Mutating a minibinder against the endopeptidase HyCI

The starting design was a 70-residue helical minibinder that laid its first and third helices against the hydrogenase 3 maturation endopeptidase HyCI from Thermoplasmata. All the structures and effects described here were computed from models of the interface, not measured.

Target sequence: MCIGNREGGDDSVGPYIADRLGSVNLESMKVIDAGTVPENYTSVVKRENPKILLIIDAVEMGLEPGEIRVVPKEKIGVMTISTHGIPISVLIGYLEKYVKDIIFIGIQPKVMSGKLTSVVKESGDRLVRILKENNLKTIKTLS

Starting design: MTEEERILAAFRRQFRELLERLKSKSKAERVRMMRAFVERVERIMKKKGLKGEPSQNFLDLAYFMLEQLE

Backbone model:
């Protein structure tokens, strides 16, 4: 599930990643371009019944622009994560009823207006490669 | 933007604002306020004929929050 605003600078990195993954038709992965309304796709998640749900979003983590982290569940509730609609912690709490492994992947933005920056775009491309290669364990956890 | 999308956008804002207001409330007040919100959402969805998947998904999230408060 990729989250973001296509017109919000680096907040568009989620939708960008969804576009990149959709073009390659990965056999073991279903891509959801959720945009700014991930709560509209909870029924899609329930129907797909995945073993693992990845949630990808631009999030302020206090890191250098383009840094990628797995965000632990305990940090999600205290972070300013996505201002889109329903709080992401509520969405995750609900979806945990249906999916045992929910992993939140955050990408540190540089700017949240205008166009997707090159540093964050390159990070999106790197994450696409990691996902294609099934190398999720190489992603650092936010400390 | 469709009428369903506009109504759901309003519901999302109201839900977010409600969650902030609940932080300062007792358990009984939180349940009462969330139940009132859920009932209002149900009434409006029925009146407007909102039966689509996005509307049901939102309502299910609202029910989930009410369950967590109870």
């Amino acid at each position: 599930m990729c989250i973001g605003n296509r017109e919000g600078g680096d907040d568009s990195v989620g939708p960008y990643i969804a576009d990149r993954l959709g073009s390659v038709n990965l056999e073991s992965m279903k891509v959801i371009d959720a945009g700014t309304v991930p709560e509209n796709y909870t029924s899609v998640v329930k129907r797909e019944n995945p073993k693992i749900l990845l949630i990808i979003d631009a999030v302020e983590m206090g890191l250098e622009p383009g840094e990628i982290r797995v965000v632990p569940k305990e940090k999600i509730g205290v972070m300013t994560i996505s201002t889109h609609g329903i709080p992401i912690s509520v969405l995750i709490g609900y979806l945990e009823k249906y999916v045992k492994d929910i992993i939140f992947i955050g990408i540190q933005p540089k700017v949240m207006s205008g166009k997707l920056t090159s540093v964050v775009k390159e990070s999106g491309d790197r994450l696409v490669r990691i996902l294609k290669e099934n190398n999720l364990k190489t992603i650092k956890t936010l400390s | 933007m469709t009428e369903e999308e506009r109504i759901l956008a309003a519901f999302r804002r109201q839900f977010r604002e409600l969650l902030e207001r609940l932080k300062s409330k007792s358990k009984a007040e939180r349940v009462r306020m969330m139940r009132a919100f859920v009932e209002r959402v149900e009434r409006i969805m029925k009146k407007k004929g909102l039966k689509g998947e996005p509307s049901q998904n939102f309502l299910d999230l609202a029910y989930f929050m009410l369950e967590q408060l109870e």

Helix 1 mostly faced the target's loops, with the binder's Arg12 reaching target Glu39 and its Phe15, Arg16 and Leu19 lying along target Gly85 to Pro87. Helix 3 began at a polar patch, where the binder's Glu53 and Asn57 met target Asn40, Ser43 and Arg47. Farther along, its Leu61, Phe64 and Met65 covered the target helix carrying Val90, Gly93 and Tyr94.

The L61Y mutation in helix 3 weakened predicted binding. Leucine had rested against target Glu39 and Tyr94, and the tyrosine variant could not be placed reliably. A large, rigid ring may not have fitted between them.

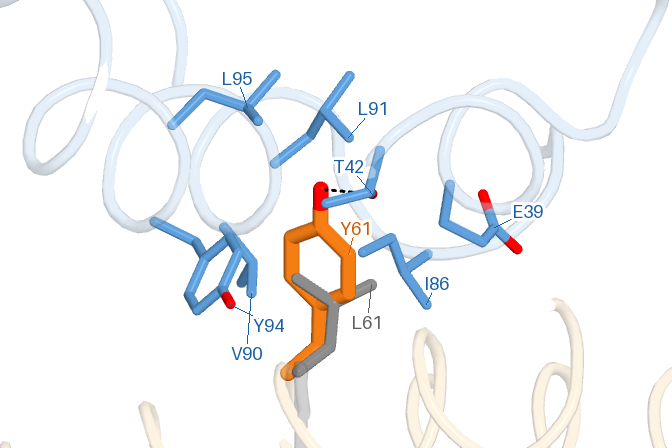
L61Y is shown with the old side chain in gray, the new one in orange and target residues, including Glu39, Ile86 and Tyr94, in blue. Here and below, any dashes link polar atoms that lie close in one sampled model; only those that persist from model to model count as bonds in the text.

With F64L, predicted binding was far weaker. Phenylalanine had covered target Gly93, Tyr94 and Lys97, and leucine gave no dependable pose. A glycine leaves a flat opening on a helix, which probably suited an aromatic face better than a smaller, branched side chain.

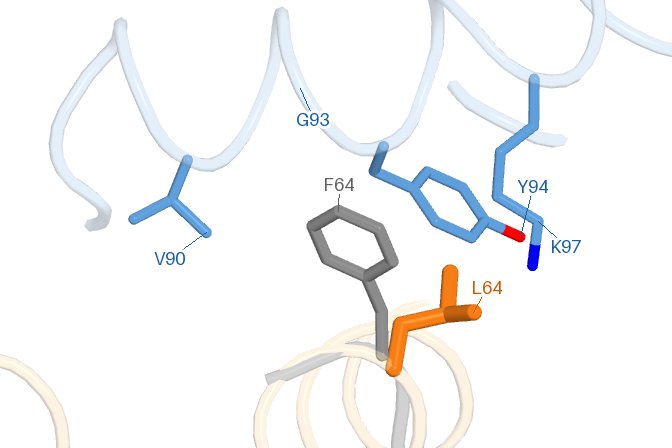
F64L is laid onto the earlier pose beside target Val90, Gly93, Tyr94 and Lys97.

N57T was predicted to bind more weakly. Asparagine had hydrogen-bonded to target Ser43 and the backbone of Asn40. The variant's placement was uncertain, but threonine plausibly lacked the reach to make both bonds.

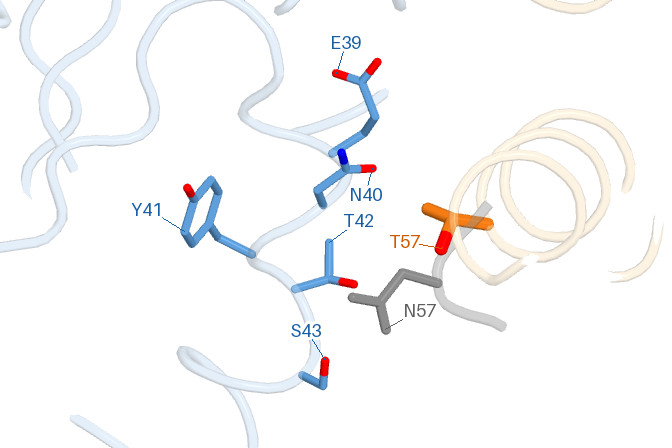
N57T is shown with target Glu39 through Ser43.

F58Y also gave weaker predicted binding. The binder's Phe58, in helix 3, had touched target Ile86. An added hydroxyl may have been unwelcome in that hydrophobic contact, though there was no trustworthy pose to confirm it.

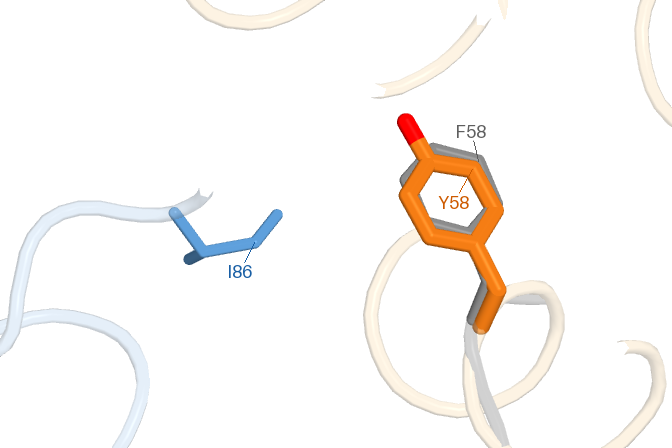
F58Y appears beside target Ile86.

R12K strengthened predicted binding and replaced the starting design as the running best. Lysine preserved arginine's salt bridge to target Glu39 and hydrogen bond to Asn40, while trading contacts with Val37 and Gly85 for one with Ile86. The binder's Pro54 also came to rest on target Asn40, suggesting that the slimmer cation allowed a closer fit.

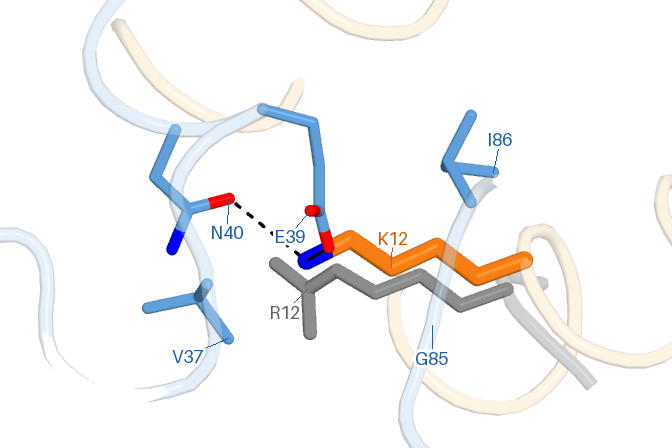
R12K is shown among target Val37, Glu39, Asn40, Gly85 and Ile86.

On that Lys12 background, R16D made predicted binding weaker. Arginine had donated a hydrogen bond to the backbone of target Gly85, whereas aspartate only grazed Gly85 and Pro87. The binder's Phe15 picked up target Val90, but this apparently did not make up for a carboxylate that offered the loop neither a bond nor real packing.

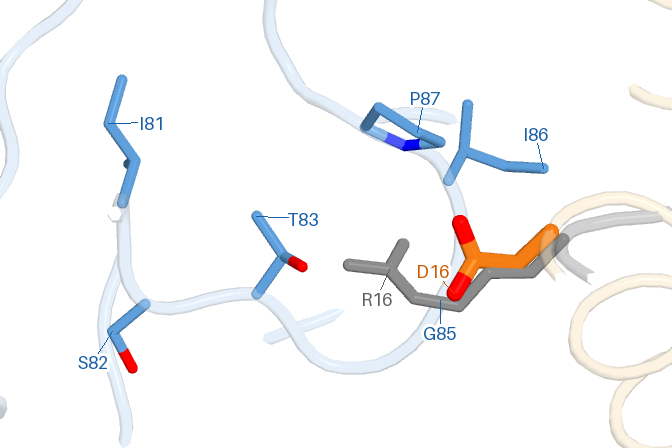
R16D is shown at the target loop containing Gly85, Ile86 and Pro87.

F64L, now combined with Lys12, again left predicted binding far weaker. Without the ring over target Gly93, Tyr94 and Lys97, the binder had no well-defined position, so the change in helix 1 had not made that ring dispensable.

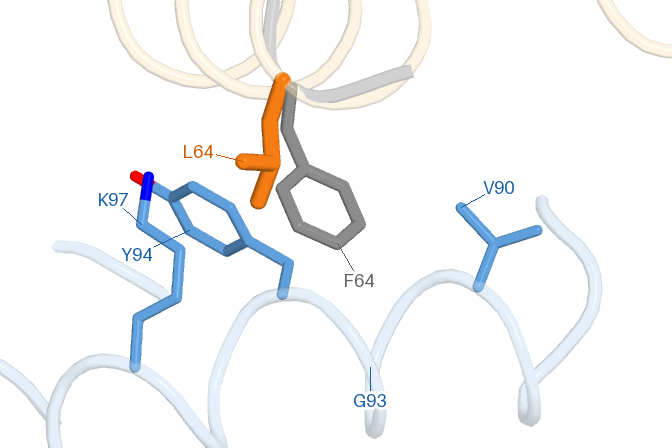
F64L is superimposed on the earlier pose near target Gly93, Tyr94 and Lys97.

Predicted binding was weaker with E53A. The glutamate, early in helix 3, had formed a salt bridge with target Arg47 and a hydrogen bond with Ser43. Alanine could make neither and merely brushed Ser43, which likely explains the loss.

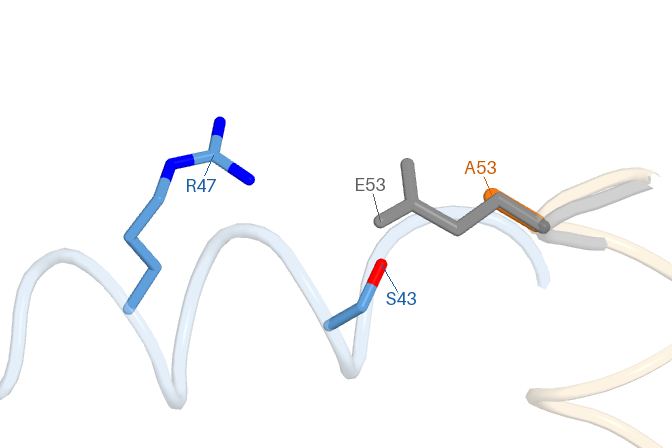
E53A appears with target Ser43 and Arg47.

N57W made predicted binding much weaker. The small amide that had bonded to target Asn40 and Ser43 became a bulky indole, and no convincing complex emerged. This polar spot probably had too little room for it.

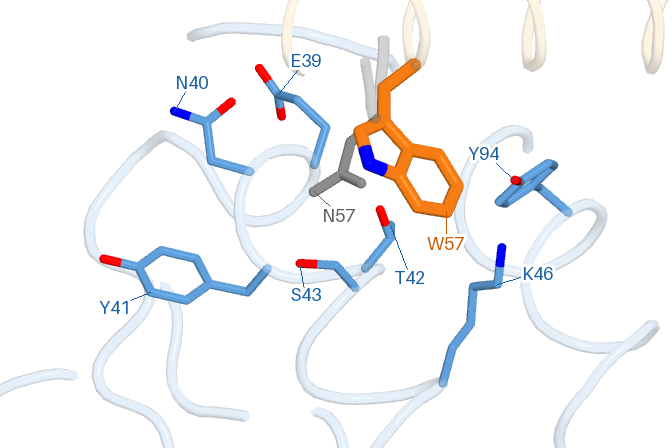
N57W is shown near target Asn40, Ser43, Lys46 and Tyr94.

N57L weakened predicted binding as well. Leucine still lay against target Asn40 and Ser43, but without the hydrogen bonds. Elsewhere, binder Phe15 gained target Val90, while binder Glu53 lost its packing against target Ser43. Since leucine is close to asparagine in size, filling the space seemed insufficient without the amide's chemistry.

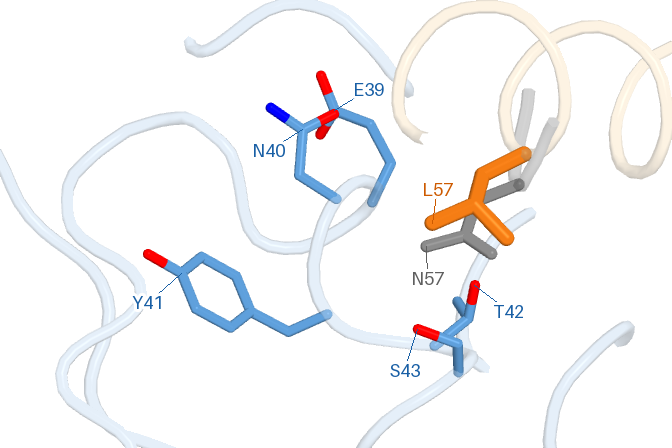
N57L is drawn against target Glu39 through Ser43.

The double mutation F15M and L61Q gave far weaker predicted binding. In the running best, Phe15 had leaned on target Ile86 and Leu61 on target Tyr94; the variant could not be positioned with confidence. Losing a ring at one hydrophobic contact and adding an amide at another could each have hurt, and their effects could not be separated.

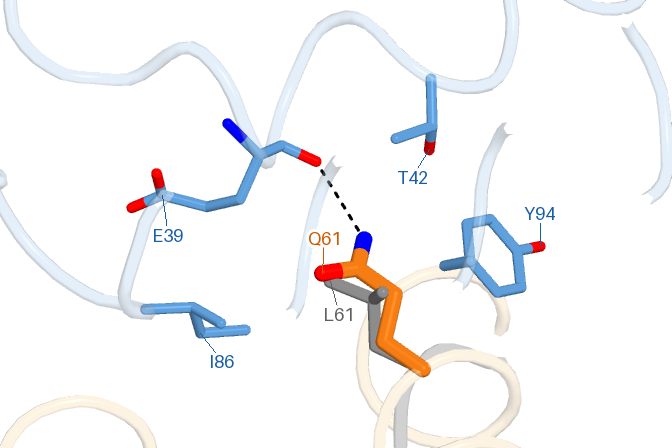
L61Q is shown with target Glu39, Thr42, Ile86 and Tyr94.

K12F was predicted to bind far more weakly. Phenylalanine could replace neither lysine's salt bridge to target Glu39 nor its hydrogen bond to Asn40, and the pose became unreliable. The site appeared to need a positively charged donor.

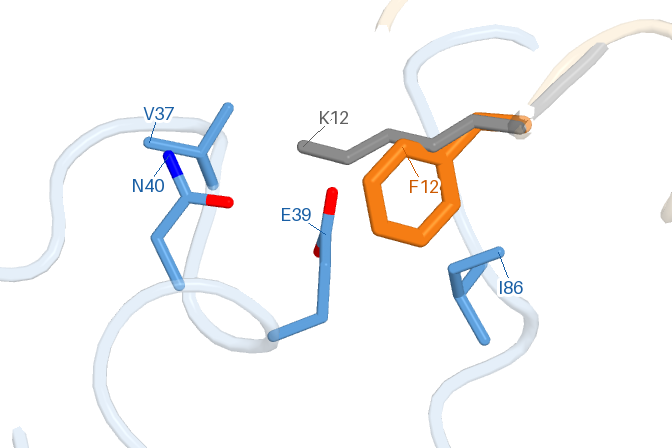
K12F is laid onto the earlier pose beside target Val37, Glu39, Asn40 and Ile86.

When N57T was repeated with Lys12 present, predicted binding was far weaker than for the running best. Again the variant had no secure placement, consistent with asparagine's bonds to target Asn40 and Ser43 helping to seat helix 3.

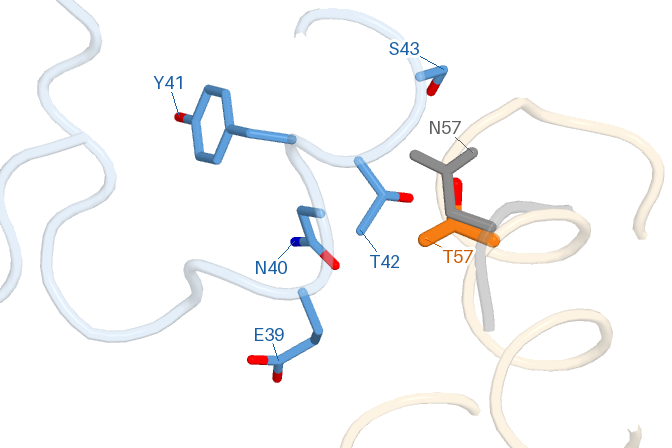
N57T appears beside target Asn40, Ser43 and their neighbors.

R16V gave stronger predicted binding and joined Lys12 in the running best. Valine gave up the hydrogen bond to target Gly85 and packed against Ile86 instead, while binder Leu19 lost contact with target Pro87. Taken with the aspartate result, this suggested that the bond was expendable if hydrophobic packing took its place.

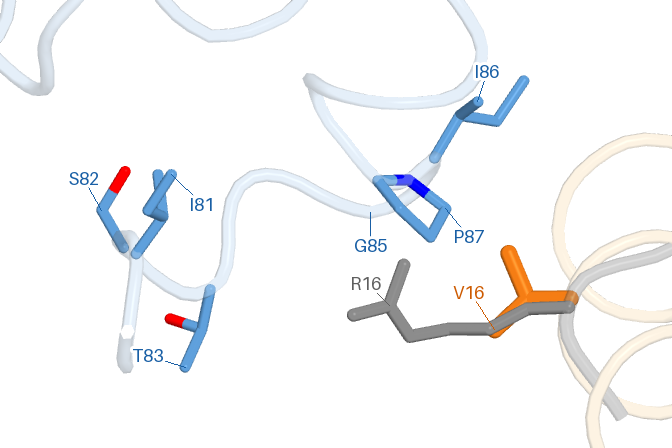
R16V is shown along the target loop containing Gly85, Ile86 and Pro87.

L61I left predicted binding essentially unchanged and was not kept. By now Leu61 touched target Ile86, Val90 and Tyr94, of which isoleucine retained only Tyr94. Binder Val16 also lost target Ile86, but the binder's Leu19 and Asp60 gained packing on target Pro87 and Tyr94, respectively, perhaps balancing the losses.

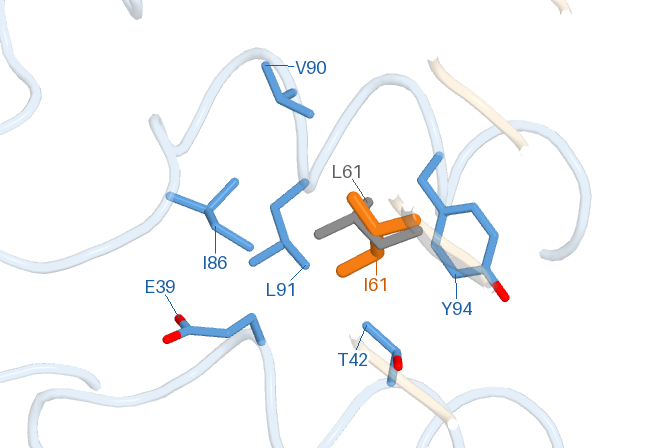
L61I is shown among target Ile86, Val90, Leu91 and Tyr94.

With L61M, predicted binding became weaker. Methionine kept target Ile86 and Tyr94 and exchanged Val90 for Leu91, and binder Asp60 gained a salt bridge to target Lys46. These contacts did not explain the decline.

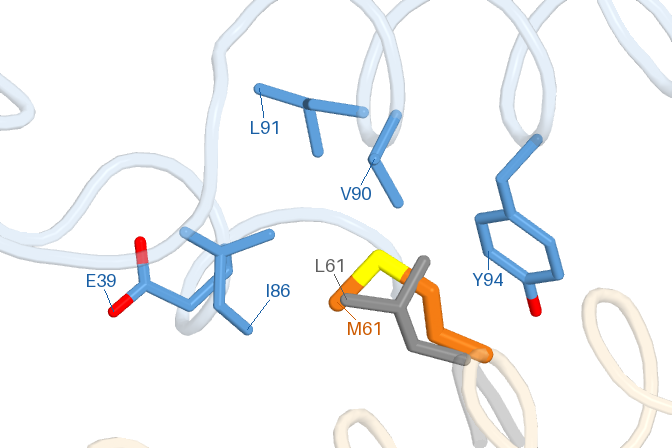
L61M appears with target Glu39, Ile86, Val90, Leu91 and Tyr94.

Together, E39R and M65K made little difference to predicted binding, and neither was carried forward. The binder's own Glu39, in helix 2, had no persistent contact with the target, nor did the arginine replacing it. Lys65 lost methionine's contact with target Val90, which hinted that this contact contributed little.

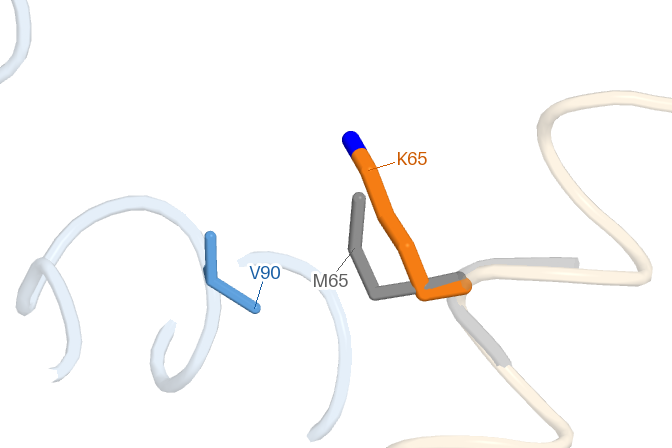
M65K is shown with target Val90.

Pairing E53K with F64L made predicted binding far weaker. Lysine replaced the acidic partner of target Arg47 with a like charge, leucine removed the ring over target Gly93 and Tyr94, and no reliable pose remained. F64L alone had been very damaging on earlier backgrounds, so the cost of the charge reversal was unclear.

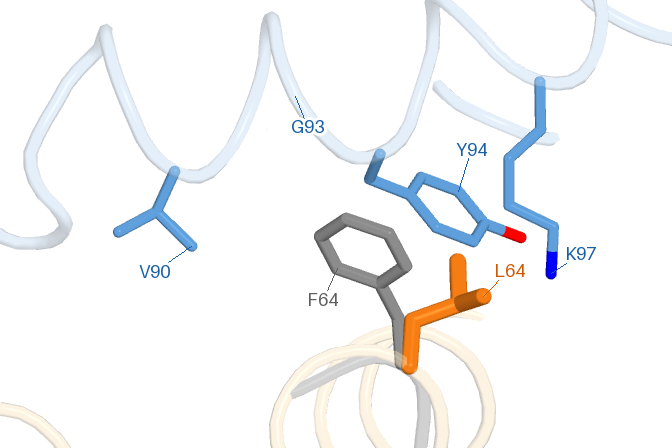
F64L is overlaid on the earlier pose with target Val90, Gly93, Tyr94 and Lys97.

F64W with E70Q strengthened predicted binding, and both entered the running best. Tryptophan covered target Gly93 and Tyr94 but no longer touched Lys97. Binder Asp60 gained a salt bridge to target Lys46, while binder Leu61 lost target Val90. Position 70, at the binder's tail, made no lasting contact before or after. The broader aromatic face was therefore the likelier cause, although neither mutation was tested alone.

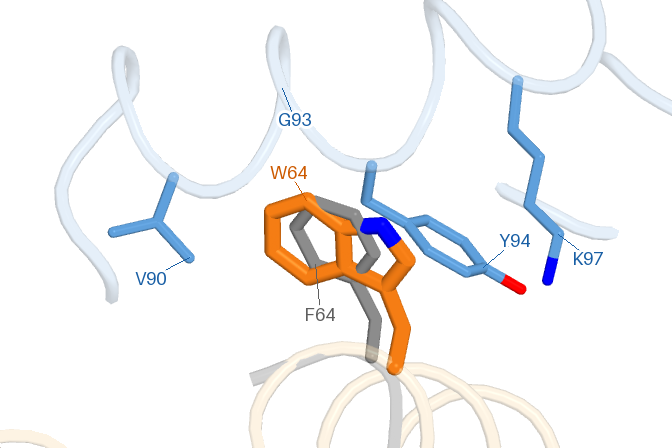
F64W is shown against target Val90, Gly93, Tyr94 and Lys97.

The best design overall carried R12K, R16V, F64W and E70Q. Its interface was modelled with confidence, and its predicted binding was far stronger than that of the starting design.

Final design: MTEEERILAAFKRQFVELLERLKSKSKAERVRMMRAFVERVERIMKKKGLKGEPSQNFLDLAYWMLEQLQ

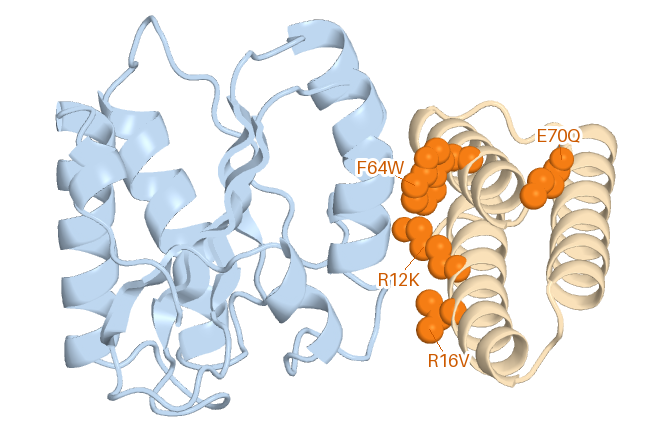
The whole final complex is shown with the target in pale blue, the binder in pale orange and the side chains that differ from the start as orange spheres.

Against this target, the predictions favored well-matched polar groups beside a hydrophobic patch. On the polar side, that meant lysine at binder position 12 for target Glu39 and Asn40, glutamate at 53 for target Ser43 and Arg47, and asparagine at 57 for target Ser43 and the Asn40 backbone. The binder's Asp60 and Glu67 added salt bridges to target Lys46 and Lys97, though neither was varied.

On the hydrophobic side, they favored surrounding target Ile86 with the binder's Phe15, Val16, Phe58 and Leu61, with isoleucine about as good at 61, and laying a large aromatic ring at 64 over target Gly93 and Tyr94. Binder position 65 seemed tolerant. The changes to avoid in the binder were shrinking the ring at 64 to leucine, replacing the amide at 57, removing the charge at 12 or 53, and placing aspartate at 16, tyrosine at 58, or tyrosine or methionine at 61.